Interviewer: The target is a CHC2 zinc finger domain-containing protein from Comamonadaceae: MKHISRKPAASSRTPSGYTGFSKRPSAKSSWVEIDPSVVFEDLLPDLAHGNNGFAWACCVFHDDNNPSLCVNVESGWYKCMSSNCGATGSNIVGFVSRLLGYEYAETRDYLEQHYG

The starting binder is an antibody Fv, numbered sequentially along each chain: VH: EVQLVESGAEVKKPGASVKVSCKASGYTFTSHRMHWVRQAPGQRLEWMGWINPNSGSTKYSQKFQDRVTITRDTSASTAYMELSSLRSEDTAIYYCARESRYSGSRGGGSIYLGFDYWGQGTLVTVSS VL: QSALTQPASVSGSPGQSITISCTGTSSNVRYLLFVSWFQQHPGKAPKLMLYDVSPGSSGVSSRFSGSKSGNTASLTISGLQAEDEADYYCSSFAGRGKWVFGGGTKLTVL

Here is the predicted structure of the unmutated complex.
């Protein structure tokens, strides 16, 4: 079986700095769920999937030909493991906000309009 | 219909500043970013920056970030681009362009961005 | 230089098909996100022809089509007409809210 070889083999399954243990975006049951996996697939076409929702791609926040960006496709968490970048966040709205340069509220409205 | 109407041509001396306006009509001004793109005679298009007209937030090309300021007046549905410390190589046509969002080719709700409407262009000539 | 490379010129005869390429030359145009194609006639503002591989508006002829593979996008114009003679630019998102244009391609219809 091929590992997602980009994971550290000797460390825990949870990447360093993961904060996705809180599984709900809000208490509001009418909250439009935005599936982070669909958005990540759109924006990271070479995403290599691993276990427990983690996946890797070349980072879009700095010049990187190695797959240093780790995402969780279930929670929307992301972190670039390169010490020169360190881009990180806890949800898909924040990821898209950082990538596109939109403000958070603008990004949320955009994603709900197109993925909601 | 969407229209972007820019201010008239300008003649400036080196070291001066110019402020070009772009009046939008036919859509909700605050719902679309406005970009500025220039083109020197016989040269390629060159992206300068954008403004989110709702918040006033901006992003600039590294080349221009020390000299360009993009602003807006939401009550007038107008964006502005000011370029300071003008040089002869700043002689160009300056365009405003509206950013729009489209459905892409990947699954439902795919993200795609493009520049669908452009102003007519403003010629700025910098000469002594 | 430009992060998006286009041929400086291409030419074709009426009725032929031509293709213009747009290639990301480094990781700063990662995945060619949000590639668009613009047509510019002399003295005119650019016109959006394609976003990604789709027509930019209902007025764009079906003779214009697009494709994308790896770090290269292509604009194909079939049934070439005299009115297609113009400059053509690609653009791409370049990360961190920034954008870039290719150097442009002059299409001559012989």
């Amino acid at each position: 079986m091929k590992h997602i070889s980009r994971k550290p083999a000797a460390s825990s399954r949870t990447p360093s700095g993961y904060t996705g243990f809180s599984k709900r975006p809000s208490a509001k049951s009418s909250w439009v769920e935005i599936d982070p996996s669909v958005v990540f697939e759109d924006l990271l076409p070479d995403l290599a999937h691993g276990n427990n929702g983690f996946a890797w791609a070349c980072c879009v926040f700095h010049d990187d030909n190695n797959p240093s960006l780790c995402v969780n496709v279930e929670s929307g968490w992301y972190k670039c493991m390169s010490s020169n970048c360190g881009a990180t966040g806890s949800n898909i709205v924040g990821f898209v906000s950082r990538l596109l340069g939109y403000e958070y509220a603008e990004t949320r409205d955009y994603l709900e309009q197109h993925y909601g | 219909e969407v229209q972007l109407v820019e201010s008239g041509a300008e003649v400036k001396k080196p070291g001066a500043s110019v402020k070009v306006s772009c009046k939008a009509s036919g859509y909700t001004f605050t719902s679309h970013r406005m970009h500025w793109v220039r083109q020197a005679p016989g040269q390629r298009l060159e992206w300068m920056g954008w403004i989110n007209p709702n918040s006033g937030s901006t992003k600039y090309s590294q080349k221009f970030q020390d000299r360009v300021t993009i602003t807006r007046d939401t009550s007038a549905s107008t964006a502005y681009m000011e370029l300071s410390s003008l040089r002869s190589e700043d002689t160009a046509i300056y365009y405003c362009a509206r950013e729009s969002r489209y459905s892409g080719s990947r699954g439902g709700g795919s993200i795609y961005l493009g520049f669908d409407y452009w102003g007519q262009g403003t010629l700025v000539t910098v000469s002594s | 230089q430009s992060a998006l490379t286009q041929p400086a010129s291409v030419s074709g005869s009426p009725g032929q098909s031509i293709t213009i390429s747009c290639t990301g030359t480094s990781s700063n145009v990662r995945y060619l996100l949000f590639v668009s194609w613009f047509q510019q006639h002399p003295g005119k503002a650019p016109k959006l022809m394609l976003y990604d591989v789709s027509p930019g508006s209902s007025g764009v002829s079906s003779r214009f089509s697009g494709s994308k593979s790896g770090n290269t996008a292509s604009l194909t114009i079939s049934g070439l007409q005299a009115e297609d003679e113009a400059d053509y630019y690609c653009s791409s998102f370049a990360g961190r809210g920034k954008w870039v244009f290719g150097g442009g391609t002059k299409l001559t219809v012989l």

How does it sit?

Designer: It has no reliable placement, so its residues have no assignable contacts. All structures and binding effects here are computed, not measured.

Interviewer: What does the first trial, heavy-chain Glu99Trp and Ile111Trp in CDR-H3, do?

Designer: Predicted binding is reduced. The bulky aromatics establish no definite interface.

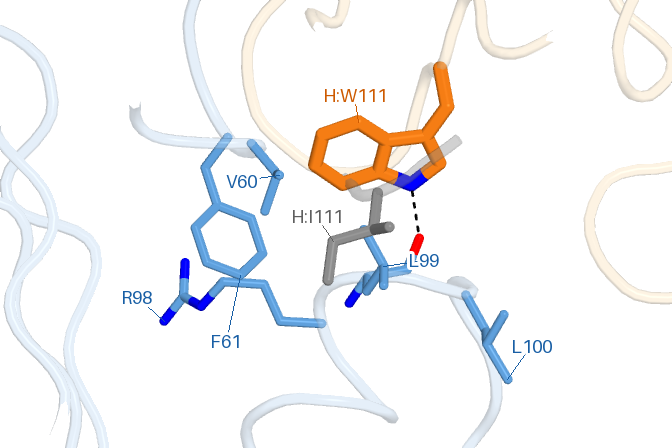
Heavy-chain Ile111Trp, old side chain gray and new orange, with target Val60, Phe61 and Leu99 in blue. These views use one predicted model apiece and draw its polar contacts as dashes; only those that persist from model to model count as bonds in the text.

Interviewer: And heavy-chain Gly108Phe in CDR-H3 with light-chain Arg96His in CDR-L3?

Designer: Predicted binding is essentially unchanged, and placement stays uncertain.

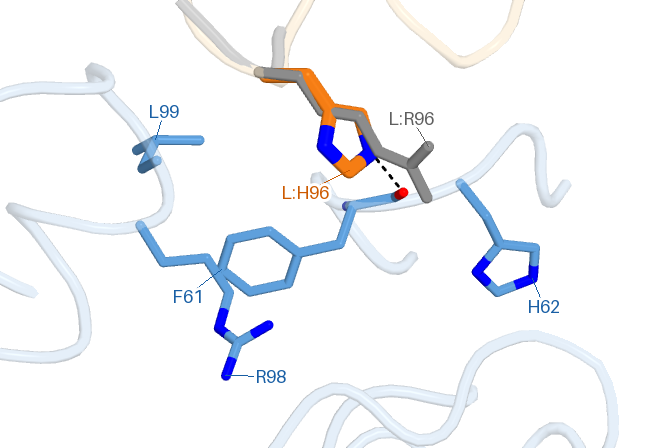
Light-chain Arg96His with target Phe61, His62, Arg98 and Leu99.

Interviewer: What about reversing a charge with heavy-chain Glu99Lys, alongside Ser110Asn in the same loop?

Designer: That makes little predicted difference, suggesting the acid is dispensable at this stage.

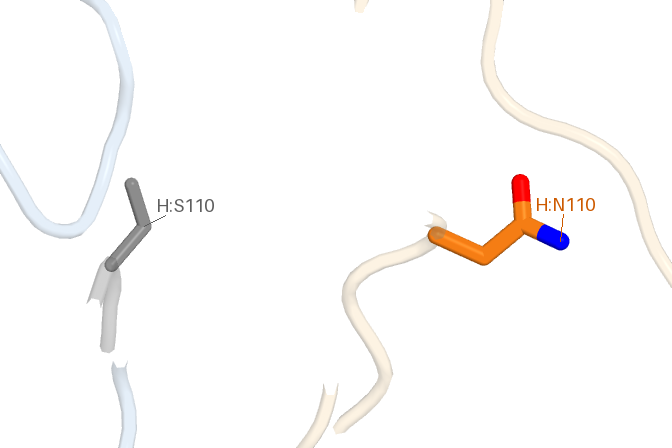
Heavy-chain Ser110Asn, with no target residue near enough to draw.

Interviewer: Suppose heavy-chain Glu99Trp and Arg101Asn remove opposite charges from CDR-H3.

Designer: The result is a predicted loss, with no dependable contacts to explain it.

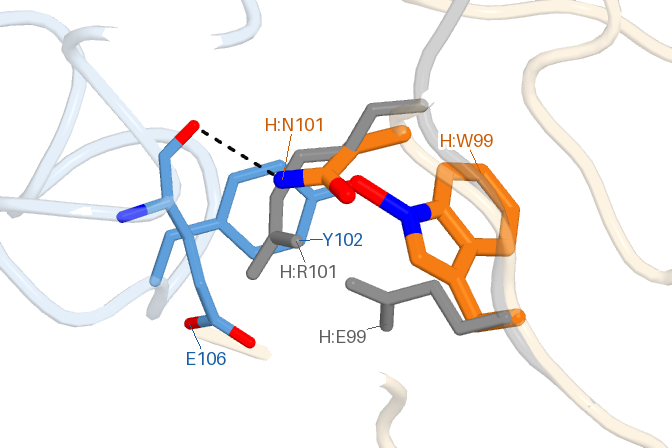
Heavy-chain Arg101Asn and Glu99Trp with target Tyr102 and Glu106.

Interviewer: How about heavy-chain Asn52Thr and Ser57Thr in CDR-H2, plus light-chain Arg96Gln?

Designer: These polar swaps leave predicted binding about level and the orientation unresolved.

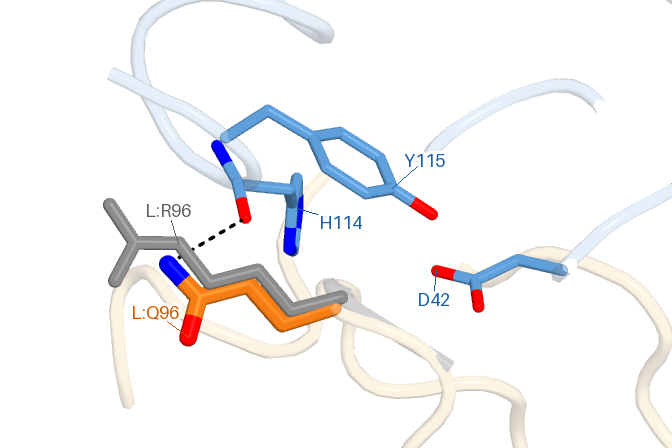
Light-chain Arg96Gln with target Asp42, His114 and Tyr115.

Interviewer: And light-chain Arg30His and Phe34Tyr in CDR-L1?

Designer: Predicted binding is reduced. A charge largely disappears and a hydroxyl arrives, but I cannot tell which matters.

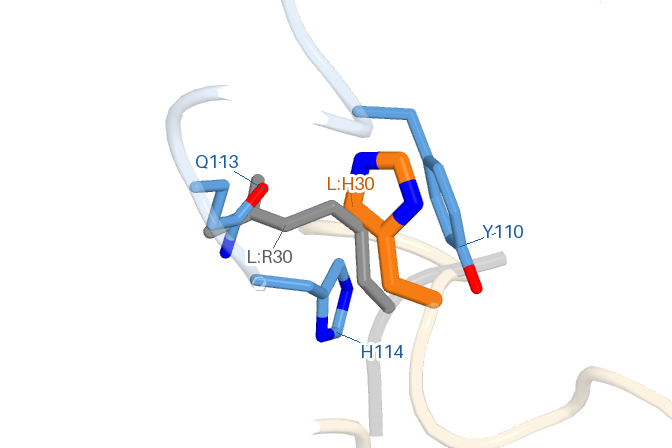
Light-chain Arg30His with target Tyr110, Gln113 and His114.

Interviewer: What if heavy-chain Glu99Trp accompanies heavy-chain Tyr112Glu?

Designer: Another predicted loss, still without a settled position. Every combination containing Glu99Trp fares worse, which casts suspicion on tryptophan there, although it never appears alone.

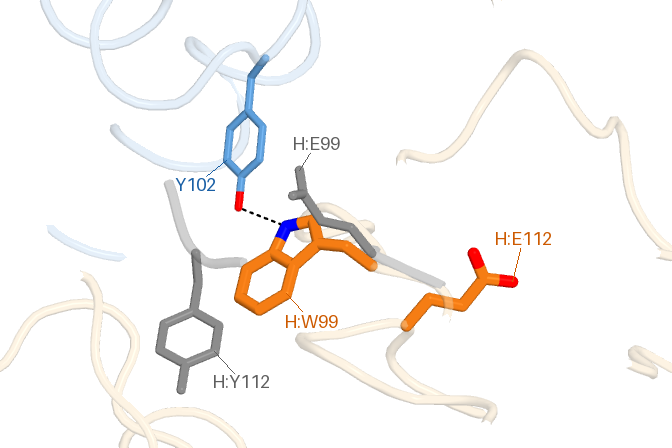
Heavy-chain Glu99Trp and Tyr112Glu with target Tyr102.

Interviewer: What comes of heavy-chain Ser103Arg in CDR-H3 with light-chain Phe93Tyr and Gly97Lys in CDR-L3?

Designer: Predicted binding is reduced, and the more positive loops find no clear docking site.

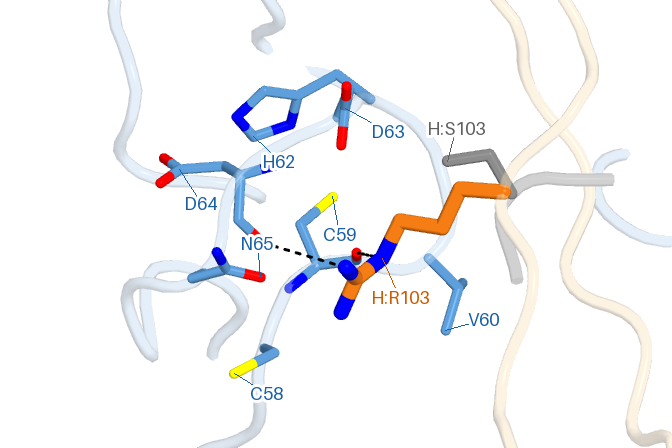
Heavy-chain Ser103Arg with target Cys59, His62, Asp63 and Asp64.

Interviewer: And heavy-chain Gly109Glu in CDR-H3 with light-chain Ser27Val and Tyr31Leu in CDR-L1?

Designer: They bring a predicted loss that the uncertain structure cannot explain. The starting design remains the baseline.

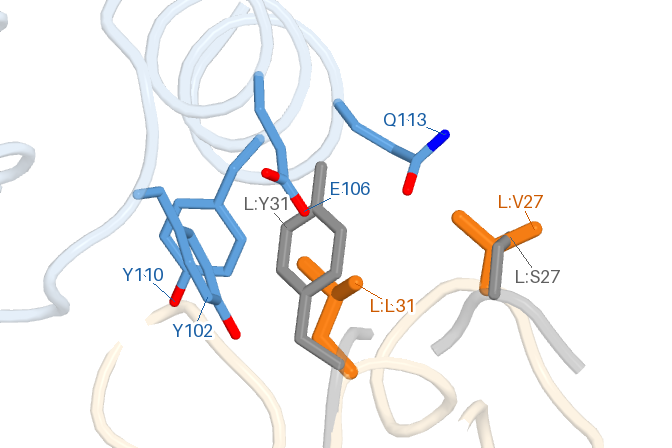
Light-chain Tyr31Leu and Ser27Val with target Tyr102, Glu106, Tyr110 and Gln113.

Interviewer: What about heavy-chain Ile111Pro with light-chain Lys98Glu in CDR-L3?

Designer: Neither old residue has a known partner. The pair gives a large predicted gain and becomes the baseline. The antibody now adopts a definite position, with heavy-chain Pro111 resting against target Asp42 and Tyr110. Light-chain Glu98 makes no consistent contact. Proline restricts the backbone and may hold CDR-H3 in a fitting shape, though the charge reversal could help indirectly.

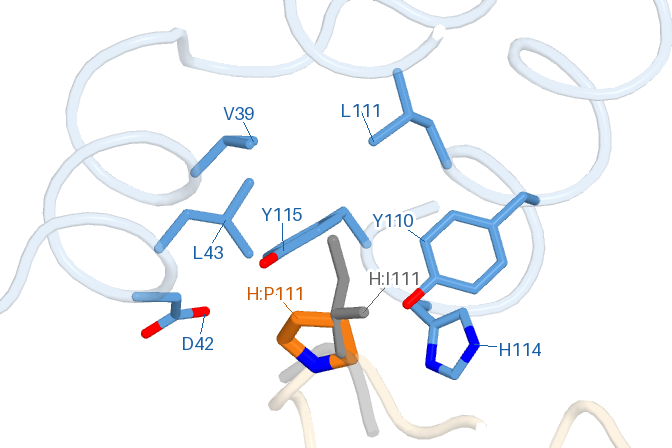
Heavy-chain Ile111Pro with target Asp42, Tyr110, His114 and Tyr115.

Interviewer: Next come heavy-chain Ser110Gly and light-chain Gly95Asn. What do they replace?

Designer: The serine grazes target Asp42 and His114, and the CDR-L3 glycine brushes target Val60 and Leu99. Predicted binding is improved, so both mutations enter the baseline.

Heavy-chain Gly110 lightly touches target Asp42 and Tyr115. Light-chain Asn95 lies against target Val60 and His62, hydrogen-bonding to Asp63 and the backbone of Cys59 and His62, while light-chain Ser27 loses its hold on target Asp63. The new bonds may help, or glycine may ease the turn beside the proline.

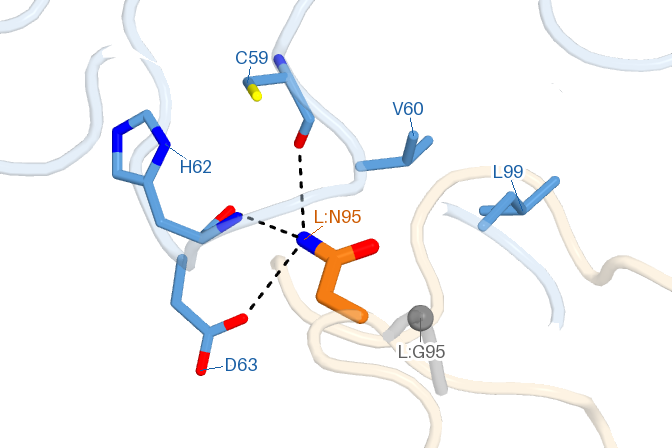
Light-chain Gly95Asn with target Cys59, Val60, His62 and Asp63.

Interviewer: What of heavy-chain Gly109Arg and Tyr112Glu with light-chain Ser27Arg?

Designer: Beforehand, the glycine skims target Asp42, the tyrosine's backbone hydrogen-bonds to target Tyr110, and the serine brushes target Asp63, Asp64 and Asn65. Predicted binding is reduced, and the baseline stands.

Heavy-chain Arg109 forms a salt bridge with target Asp42 and packs against Val38 and Tyr115, and light-chain Arg27 meets target Asn65. But heavy-chain Glu112 only grazes target Tyr110 and His114. Losing the aromatic ring and that backbone bond may outweigh the additions.

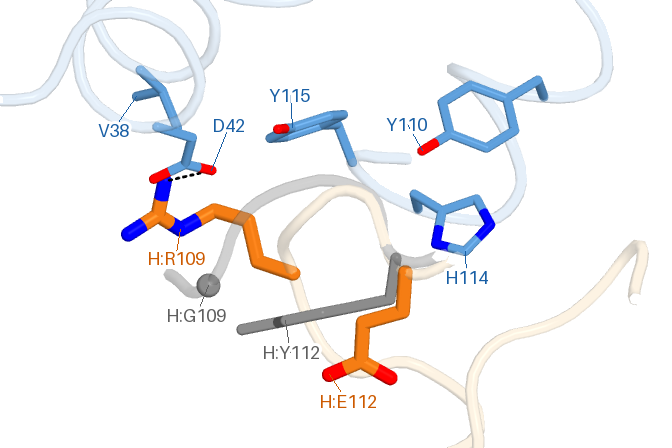
Heavy-chain Tyr112Glu and Gly109Arg with target Val38, Asp42, Tyr110 and Tyr115.

Interviewer: And heavy-chain Ser57Asn with light-chain Phe93Leu and the reversion Asn95Gly?

Designer: The serine has no regular partner, the phenylalanine sits against target Leu99 and Leu100, and the asparagine holds the target loop around His62. This trial yields a predicted gain, and all three mutations carry forward.

Heavy-chain Asn57 and Asn52 now hydrogen-bond to target Glu103. Light-chain Leu93 keeps the leucine contacts, while Gly95 again only brushes target Val60 and Leu99. Light-chain Ser26 gains packing with target Asp63, and light-chain Ser27 a bond to the backbone of target Cys59. Meanwhile, light-chain Arg30 loses its bond to target Asn65, and light-chain Phe34 its packing with target Leu43. The Glu103 bonds plausibly help, and CDR-L1 may compensate for the departed asparagine, but no mutation is isolated.

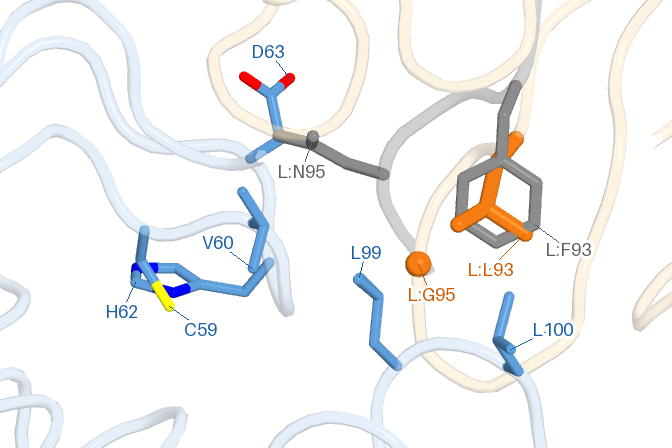
Light-chain Asn95Gly and Phe93Leu with target Val60, His62, Leu99 and Leu100.

Interviewer: What happens with heavy-chain Pro111Ser and light-chain Gly95Pro?

Designer: The existing proline nestles against target Tyr110, His114 and Tyr115, while the glycine just reaches target Val60 and Leu99. There is a large predicted loss, so neither mutation stays.

Heavy-chain Ser111 hydrogen-bonds to target Asp42 and Tyr115, apparently a poor exchange for rigidity and packing against aromatic rings. Light-chain Pro95 presses on target His62, and light-chain Ser27 loses its bonds to the backbone of target Cys59 and His62. Either site could be responsible.

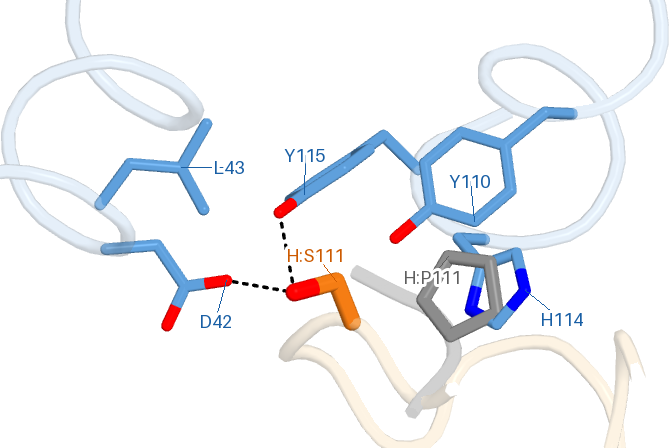
Heavy-chain Pro111Ser with target Asp42, Tyr110, His114 and Tyr115.

Interviewer: And heavy-chain Pro111Arg with light-chain Leu93Phe and Gly97Ala?

Designer: The proline starts against those same rings, the leucine against target Leu99 and Leu100, and the glycine shares a backbone-to-backbone hydrogen bond with target Leu99. Predicted binding is sharply reduced, leaving the baseline intact.

Heavy-chain Arg111 abandons the aromatic patch to lie against target Asp42 and bond to its backbone. Light-chain Phe93 retains the leucine contacts, but Ala97 loses the backbone bond, perhaps because its methyl group restricts the loop. Both trials removing proline bring large predicted losses, supporting its importance without isolating it.

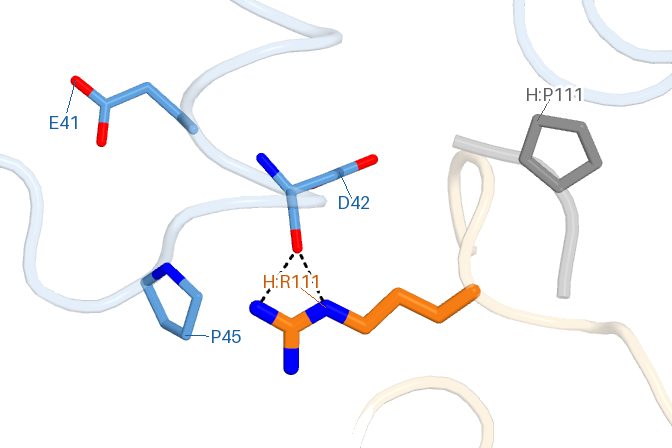
Heavy-chain Pro111Arg with target Glu41, Asp42 and Pro45.

Interviewer: Which design is best overall?

Designer: The one carrying heavy-chain Ser57Asn, Ser110Gly and Ile111Pro with light-chain Phe93Leu and Lys98Glu. It shows a large predicted gain over the start and a confidently modelled interface.

Its sequence is: VH: EVQLVESGAEVKKPGASVKVSCKASGYTFTSHRMHWVRQAPGQRLEWMGWINPNSGNTKYSQKFQDRVTITRDTSASTAYMELSSLRSEDTAIYYCARESRYSGSRGGGGPYLGFDYWGQGTLVTVSS VL: QSALTQPASVSGSPGQSITISCTGTSSNVRYLLFVSWFQQHPGKAPKLMLYDVSPGSSGVSSRFSGSKSGNTASLTISGLQAEDEADYYCSSLAGRGEWVFGGGTKLTVL

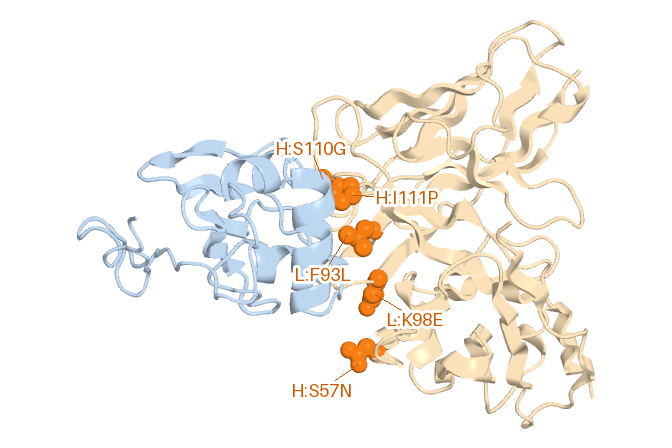
The whole final complex, target pale blue and binder pale orange, with side chains that differ from the start as orange spheres.

Interviewer: So what does this target want from a binder?

Designer: The predictions favor a compact, rigid proline at heavy-chain 111 against the target's helical Tyr110, His114 and Tyr115, with glycine preceding it and heavy-chain Leu113 also covering target Tyr110.

For the target's acids, they favor hydrogen-bond donors and positive charges. Heavy-chain Asn52, Ser55 and Asn57 engage target Glu103, and heavy-chain Arg33 and Arg101 form salt bridges with target Glu106.

Nonpolar light-chain Leu33, Phe34 and Leu93 cover the target patch of Leu43, Leu99 and Leu100. Light-chain Tyr31 combines broad packing with bonds to target Asp46 and the Cys58 backbone. Small, polar light-chain Ser27 bonds to the target backbone around His62, and light-chain Arg96 and Gly97 pair their backbones with target Leu99. Many of these roles rest on modelled contacts alone.

The predictions argue against replacing the proline, placing tryptophan at heavy-chain 99 or glutamate at heavy-chain 112, and enlarging light-chain Gly97, though each warning comes from combined mutations. Overall, they favor preserving loop shape and close packing over adding a salt bridge or hydrogen bond at their expense.